# A nanobody at the surface of a DUF3291 protein

The starting design is a 125-residue nanobody that sits against a helix and neighbouring loops of its target, a DUF3291 domain-containing protein from Actinomycetota. All structures and outcomes here come from computation rather than experiment.

Target sequence: MHVAHLNTSRALAPFDHPLMAGFVDSIARVNATADAAPGFVWRLDDDPDDSIADPVLLGDSLLLVNISVWTDVQALRSWVYGDAAHLEIMKRRHEWFEADDSEFTVPTVCWWVAEGHRPSVAEAEWALLHLRAHGPSETAFPLERAHPR

Starting nanobody: QVQLVETGGGLVQAGGSLRLSCAASGRTFSRYVMAWFRQAPGTEREFVALIFSGGNTLYADSVKGRFVISRDNDKNMAYLQMNSLKSEDTAIYYCGALSDSRSILLILNGEPDYWGQGTQVTVSS

Here is the predicted structure of the unmutated complex.
């Protein structure tokens, strides 16, 4: 089994608004450090040639949709908590995203996937809603409280 | 673009079992969340169960523990195994499909991208 991870937060403005430029200009470089990290498997990319409309999380176009798959929780935690480029973006998150002060409104969710599976936005929504409704479990858990398999 | 055909409906005694099948035609079955809905006379169509291409599932509370949704991506099939059937399970059962790039809230609100024609399930006491 691999671990899937959704990182989401509600942006203060549409992503093409000048307010978001610092985030948008940085995100490709920050994602590249994750994609080169030990244990990285796959990332959901926006395909500009895809005829399907851009994915929208929970019907809210201001929600960031950043989905990735890692070999294990430790690999994911090592990048999330240790990568300098990622930590720099996190220090500035208040410039771009709404505050999230509640444990059950934490902007991440993890869930288990079979090796080779590429999770969808709909699947990430299911995991997020499960975490919010039931708290941490084997089904869906926050990165801070990884639930053993 | 996607056509869905349900089979396996019929008359069954209370406490019995029945398996519904949904055959999907068209491309890229693995890109769809598959779901079952049902509608009894005089009621609105209600969500029963869904399954993602990776096998994760969600059930309505009224069927949890009794019904099992499954899929075979190689054969473009979704299934609903219905056990411990009750008279209140009597309904027309519909297969639905939603592109996995769209919000799961659409299935939960009864708005998948595609519908089948429906198959009647009647549970006699």
């Amino acid at each position: 089994m691999h671990v899937a991870h959704l990182n989401t937060s509600r942006a203060l403005a549409p992503f093409d608004h000048p307010l978001m430029a610092g985030f948008v200009d940085s995100i490709a470089r920050v994602n590249a450090t994750a994609d080169a990290a030990p244990g990285f498997v796959w990332r959901l990319d926006d395909d500009p040639d895809d005829s399907i409309a851009d994915p929208v999380l929970l019907g809210d176009s201001l929600l960031l949709v950043n989905i990735s798959v890692w070999t294990d929780v430790q690999a994911l935690r090592s990048w999330v908590y240790g990568d300098a480029a990622h930590l720099e973006i996190m220090k500035r998150r208040h410039e771009w995203f709404e505050a999230d002060d509640s444990e059950f409104t934490v902007p991440t969710v993890c869930w288990w996937v079979a090796e080779g599976h590429r999770p969808s936005v709909a699947e990430a929504e299911w995991a997020l809603l499960h975490l919010r409704a039931h708290g941490p479990s084997e089904t869906a858990f926050p990165l801070e409280r990884a639930h053993p398999r | 673009q996607v056509q869905l055909v349900e089979t396996g409906g019929g008359l069954v005694q209370a406490g019995g079992s029945l398996r519904l099948s949904c055959a999907a035609s068209g491309r890229t079955f693995s890109r769809y969340v598959m779901a079952w809905f049902r509608q009894a006379p005089g009621t609105e169509r209600e969500f029963v169960a869904l399954i993602f291409s990776g096998g994760n599932t969600l059930y309505a509370d009224s069927v949890k523990g009794r019904f099992v949704i499954s899929r075979d991506n190689d054969k473009n099939m979704a299934y609903l195994q219905m056990n411990s059937l009750k008279s209140e399970d009597t309904a027309i059962y519909y297969c639905g499909a939603l592109s996995d790039s769209r919000s799961i809230l659409l299935i939960l609100n009864g708005e998948p991208d595609y519908w089948g024609q429906g198959t009647q399930v009647t549970v006699s006491s």

Residues are numbered sequentially along each chain, not by an antibody scheme. In the binder's CDR2, F52 lies against the target's A122, E123 and W126, and N56 also touches W126. In CDR3, S103 and the backbone of I104 hydrogen-bond to the target's E125, while the I104 side chain rests on A122 and E125. The binder's D100, S101 and L105 meet the target's S120, I52 and L58, respectively.

Each variant is made from, and compared with, the best design so far, called the incumbent. Edits always name binder residues.

## The rim of the interface

Applied to this binder, G54->T is predicted to be strongly detrimental to binding. G54, in CDR2, only grazes the target's H117, and the variant cannot be placed reliably on the target. Threonine adds a branched side chain and restricts the backbone, which may be awkward in the loop as it stands, but the contacts do not establish a cause.

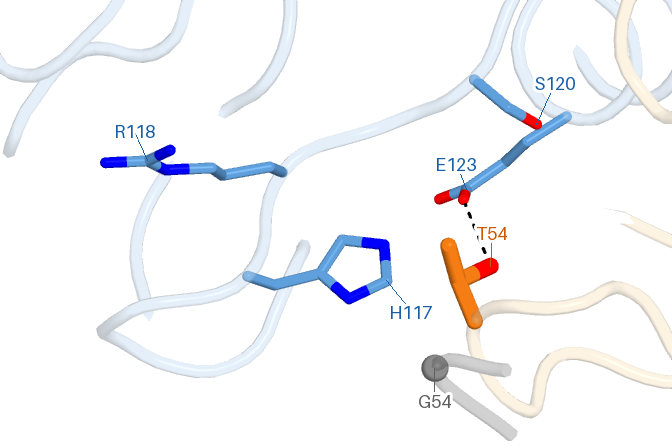
G54->T near the target's H117, R118, S120 and E123, with the old side chain gray, the new one orange and target residues blue, as in all close-ups. In every panel, a dashed line is a polar contact in that particular model; the discussion ignores those that don't recur across predictions.

As a result of R102->M, predicted affinity decreases. This CDR3 arginine just brushes the target's A122 and E125, and with methionine there is no dependable pose. Methionine is long and flexible but uncharged, so a positive charge near the acidic helix may matter more than such light contact suggests.

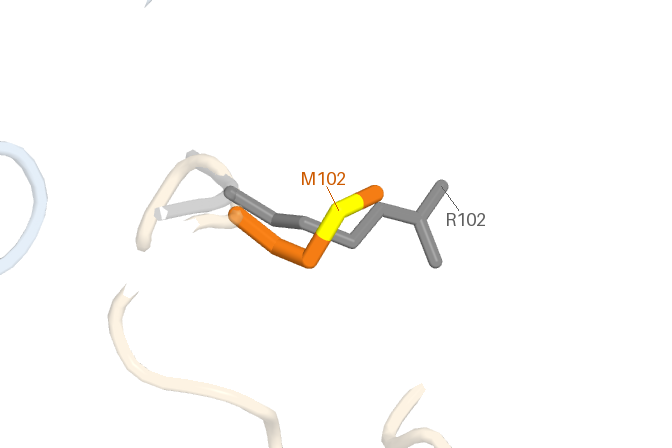
R102->M, with no target residue close enough to be drawn.

R31->Y, L58->P and S101->A together: modelled binding deteriorates versus the incumbent. The binder's R31, in CDR1, has no lasting contact, its L58 skims the target's W126, and its S101 leans on the target's I52. The variant's placement is uncertain. Proline could distort the strand leaving CDR2 and alanine removes a hydroxyl, but these effects cannot be separated.

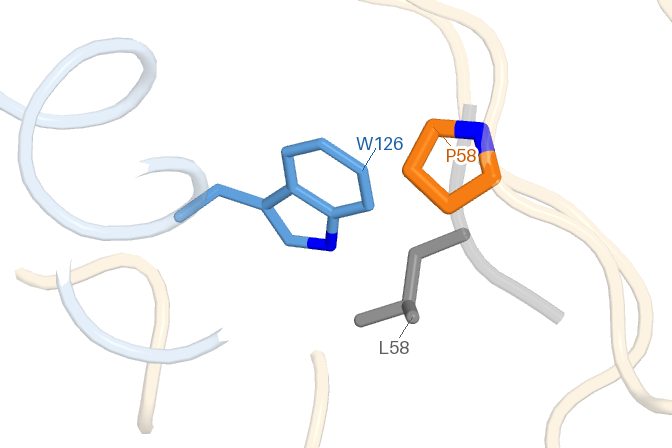
The binder's L58->P beside the target's W126.

## The face of the target helix

The combination of F52->V, N56->D and D100->Y seems to hurt predicted binding. All three positions touch the target in the incumbent, and the variant finds no convincing pose. Valine may be too short to cover the target's A122, E123 and W126 as phenylalanine does. Aspartate brings negative charge to an already acidic surface, and tyrosine puts a large ring beside the target's S120. Any of these could contribute.

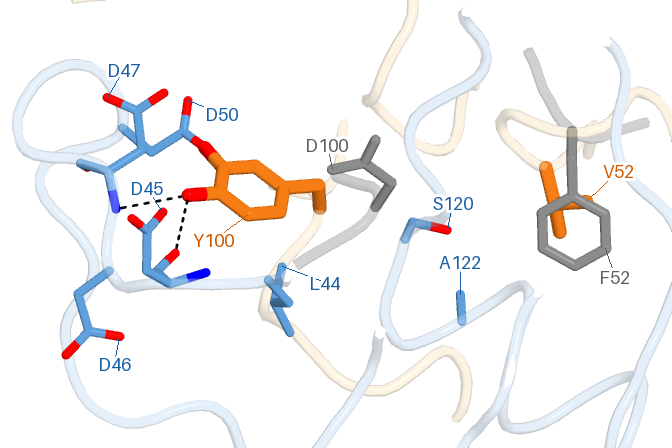
D100->Y and F52->V, with the target's L44, D45, D46, D47, D50, S120 and A122.

Applied together, N56->W and R102->W are predicted to be highly detrimental. The binder's N56 lies on the target's W126, and R102 is at the edge of the site. Stacking one tryptophan on another can be favorable, yet no trustworthy complex emerges. The rings may be too bulky, and position 102 again loses its charge.

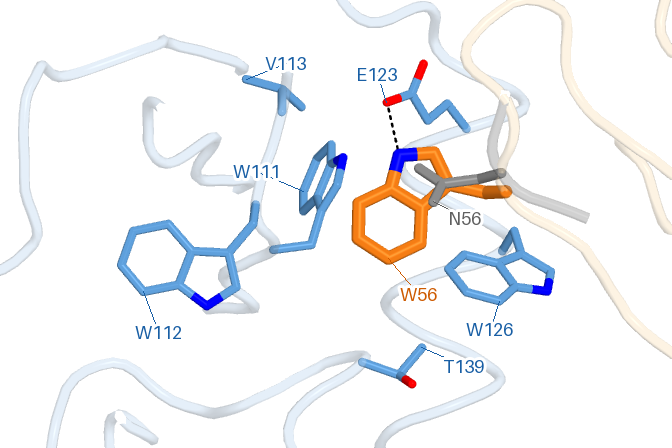
N56->W with the target's W111, W112, V113, E123, W126 and T139.

As a result of S103->N and I104->Y, expected affinity falls sharply. Both original residues hydrogen-bond to the target's E125, and the variant has no well-defined position. Asparagine holds its polar group farther out than serine, while tyrosine needs more room than isoleucine. Either could plausibly push this stretch of CDR3 out of register with the helix.

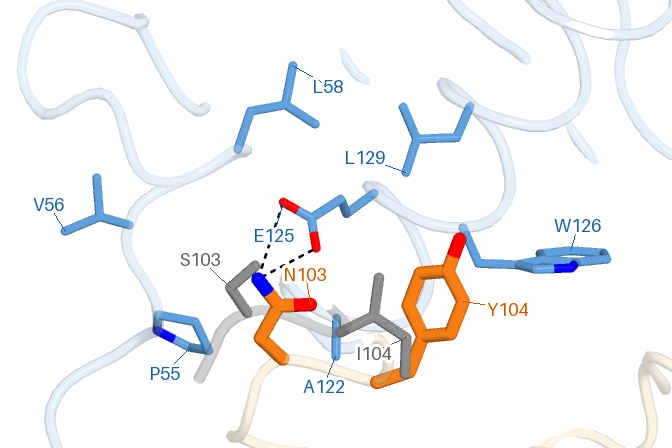
I104->Y and S103->N near the target's P55, V56, L58, A122, E125, W126 and L129.

F52->L with R102->K: computed binding improves, and this variant becomes the incumbent. The binder's L52 keeps contact with the target's E123 and W126 but gives up A122. K102 retains the positive charge and, like arginine, only brushes A122 and E125. Meanwhile the binder's unedited I104 gains contact with the target's W126 and L129. A smaller residue at 52 may let CDR3 settle more closely on the helix, though neither edit is tested alone.

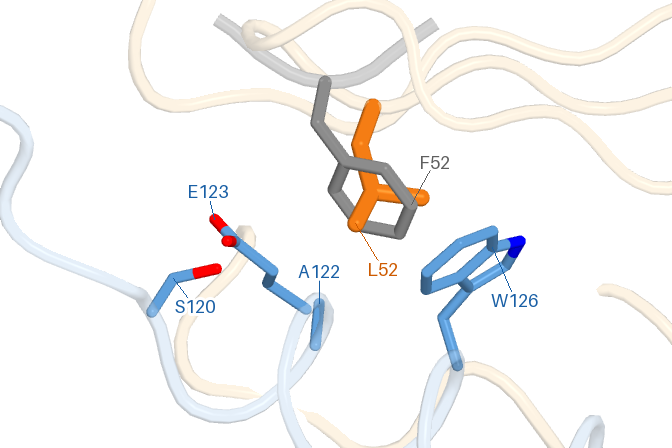
F52->L against the target's S120, A122, E123 and W126.

## Around the target's L58 and W126

The L105->R change seems to hurt binding in the model, so leucine stays. Both side chains rest against the target's L58, meaning that the contact survives while its chemistry changes. Arginine offers a hydrocarbon stem but ends in a charged group that prefers water, probably a poorer match for this nonpolar spot. Even on an acidic target, positive charge is not useful everywhere.

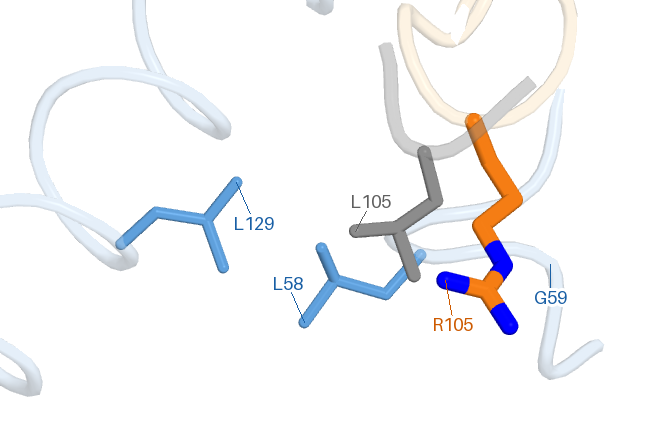
L105->R near the target's L58, G59 and L129.

Applied to the incumbent, N56->Q is predicted to be beneficial, and it is carried forward. Glutamine keeps the amide, adds a methylene group and still lies on the target's W126. Over in CDR3, the binder's S103 gains a hydrogen bond to the backbone of the target's G59. The longer side chain may shift the whole pose a little, which would explain a new contact in a different loop.

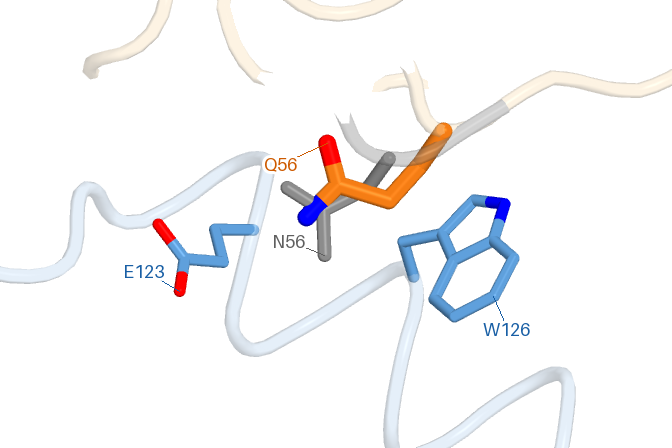
N56->Q beside the target's E123 and W126.

As a result of G54->T, Q56->N and T57->N, predicted affinity increases, making this the new incumbent. The binder's G54 has no steady contact by this stage, whereas T54 rests on the target's E123. Position 56 stays on W126, and N57 keeps the backbone hydrogen bond that T57 makes to that same target residue. The binder's S103 loses its contact with the target's L58 and its bond to G59.

G54->T alone was predicted to be very harmful in the starting design, and Q56->N undoes an edit that had just helped. The new contact with E123 may contribute to the gain, but no single edit can take the credit. An edit's effect evidently can depend on the residues around it.

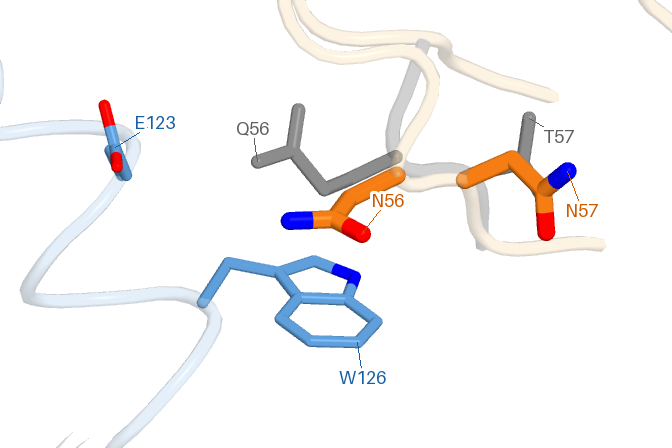
Q56->N and T57->N next to the target's E123 and W126.

## Along the target from S120 to L129

L52->F with I104->E: modelled binding deteriorates greatly versus the incumbent. The binder's L52 covers the target's E123 and W126, and I104 spans A122, E125, W126 and L129. The variant has no reliable pose. Phenylalanine was accommodated in the starting design, so suspicion falls more on glutamate, which puts a charge on a largely nonpolar patch beside the like-charged E125.

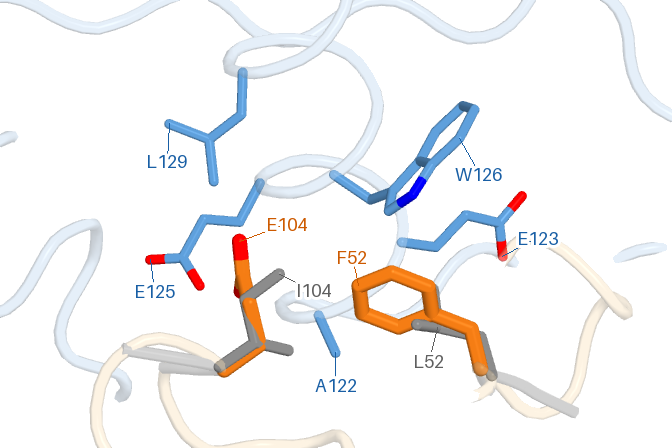
I104->E and L52->F, laid onto the earlier design's pose, with the target's A122, E123, E125, W126 and L129.

The D100->V change seems to hurt predicted binding badly. In the incumbent, D100 touches the target's S120, and its backbone hydrogen-bonds to the backbone of V121 and A122 at the start of the helix. With valine, the binder's placement becomes doubtful. Valine has the same backbone groups, so the likely problem is indirect: aspartate's short, polar side chain may help hold the loop where those bonds can form.

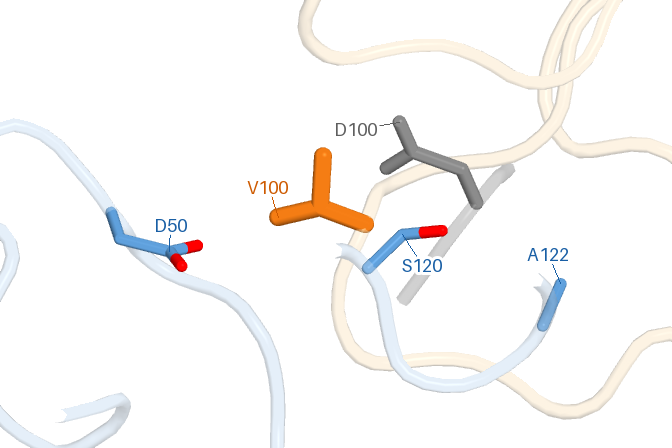
D100->V near the target's D50, S120 and A122.

Applied as a set, N56->F, N57->P and D100->V are predicted to be severely detrimental. No credible pose remains, and D100->V could be enough to explain that. In addition, phenylalanine replaces the amide lying on the target's W126, and proline constrains the backbone just where the binder's N57 hydrogen-bonds to W126. Their separate costs are unknown.

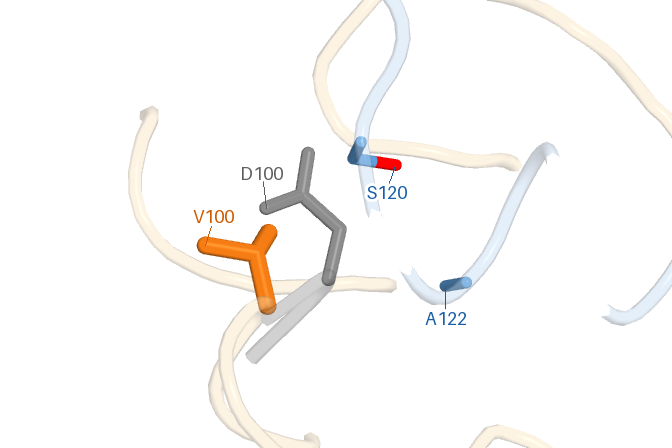
D100->V with the target's S120 and A122.

As a result of L52->R and K102->I, computed affinity drops steeply. The variant cannot be positioned with any certainty. Arginine might seem a good partner for the target's E123, but it replaces a leucine that also covers W126, and it may be too long and polar for that space. The binder's K102 only grazes the target's A122, yet isoleucine removes a charge, as methionine and tryptophan did earlier.

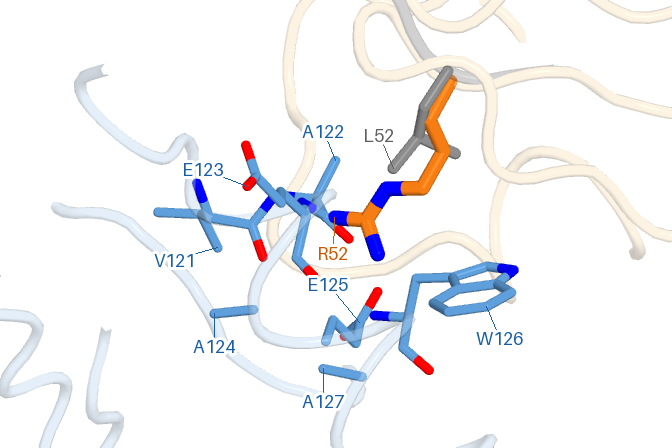
L52->R, laid onto the earlier design's pose, along the target's helix from V121 to A127.

N56->Q, S99->H and D100->E together: expected binding deteriorates markedly. Here the new contacts can be read. The binder's Q56 stays on the target's W126, and H99 makes a faint contact with the target's I52 where serine had nothing steady. E100 keeps S120 and the backbone bond to A122 but loses the one to V121, and the binder's T54 comes away from E123. Glutamate's extra length may displace the loop, although the other two edits could share the blame.

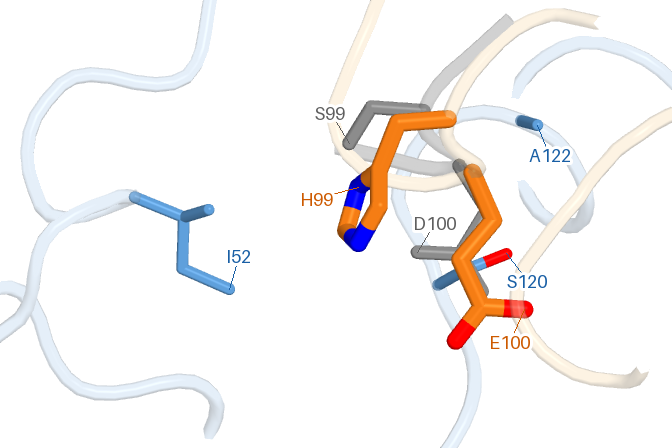
D100->E and S99->H near the target's I52, S120 and A122.

The combination of L52->I, I104->S and L105->E seems to hurt predicted binding greatly, and the pose is unresolved. At the binder's position 52, isoleucine branches closer to the backbone than leucine and may fit differently on the target's E123 and W126. Serine removes most of the side chain covering the helix, and glutamate sets a charge against the target's L58. Lost nonpolar contact is a reasonable explanation.

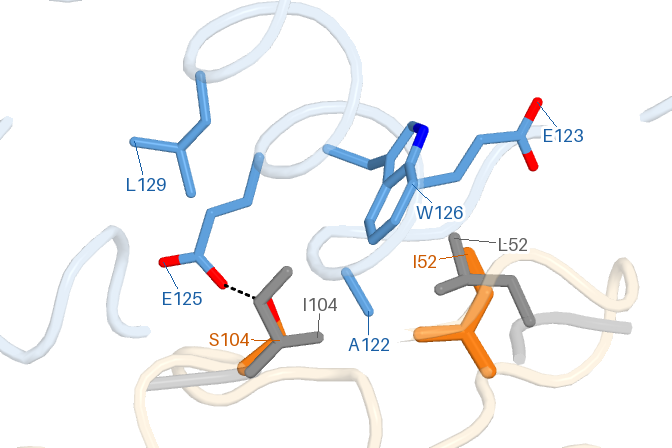
I104->S and L52->I with the target's A122, E123, E125, W126 and L129.

## The interface as a whole

The best design overall carries F52->L, G54->T, T57->N and R102->K, with position 56 back at asparagine. It is predicted to bind far better than the start, though its modelled interface is only moderately confident.

Final nanobody: QVQLVETGGGLVQAGGSLRLSCAASGRTFSRYVMAWFRQAPGTEREFVALILSTGNNLYADSVKGRFVISRDNDKNMAYLQMNSLKSEDTAIYYCGALSDSKSILLILNGEPDYWGQGTQVTVSS

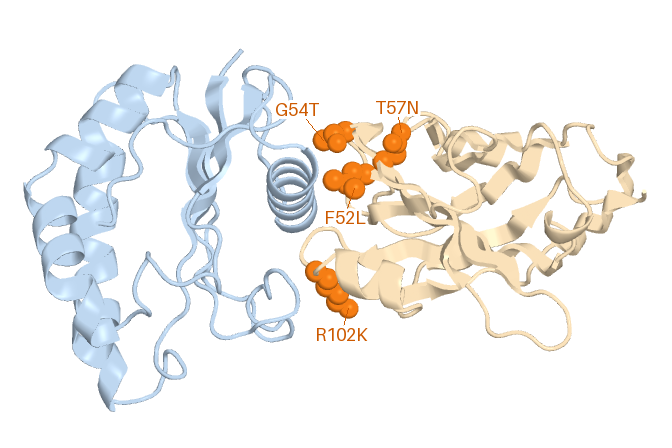
The final complex, with the target pale blue, the binder pale orange and side chains that differ from the start as orange spheres.

The predictions favor a binder that covers the target's helix from A122 to L129 with medium-sized aliphatic side chains: leucine at 52 on E123 and W126, and isoleucine at 104 along the helix face. Leucine at 105 suits the target's L58. Polar contacts hold this arrangement in place, with the binder's D100 backbone bonding to the target's V121 and A122, S103 and the I104 backbone to E125, and the N57 backbone to W126.

The predictions also favor an amide at the binder's position 56 and a positive charge at 102, while threonine at 54 is favored only in the later setting that includes L52 and N57. They argue against replacing D100, putting a charge at 105 or removing the one at 102. Less certainly, since these edits come only in combinations, they disfavor bulky rings at 56, proline in CDR2, and polar or charged replacements at 52 and 104.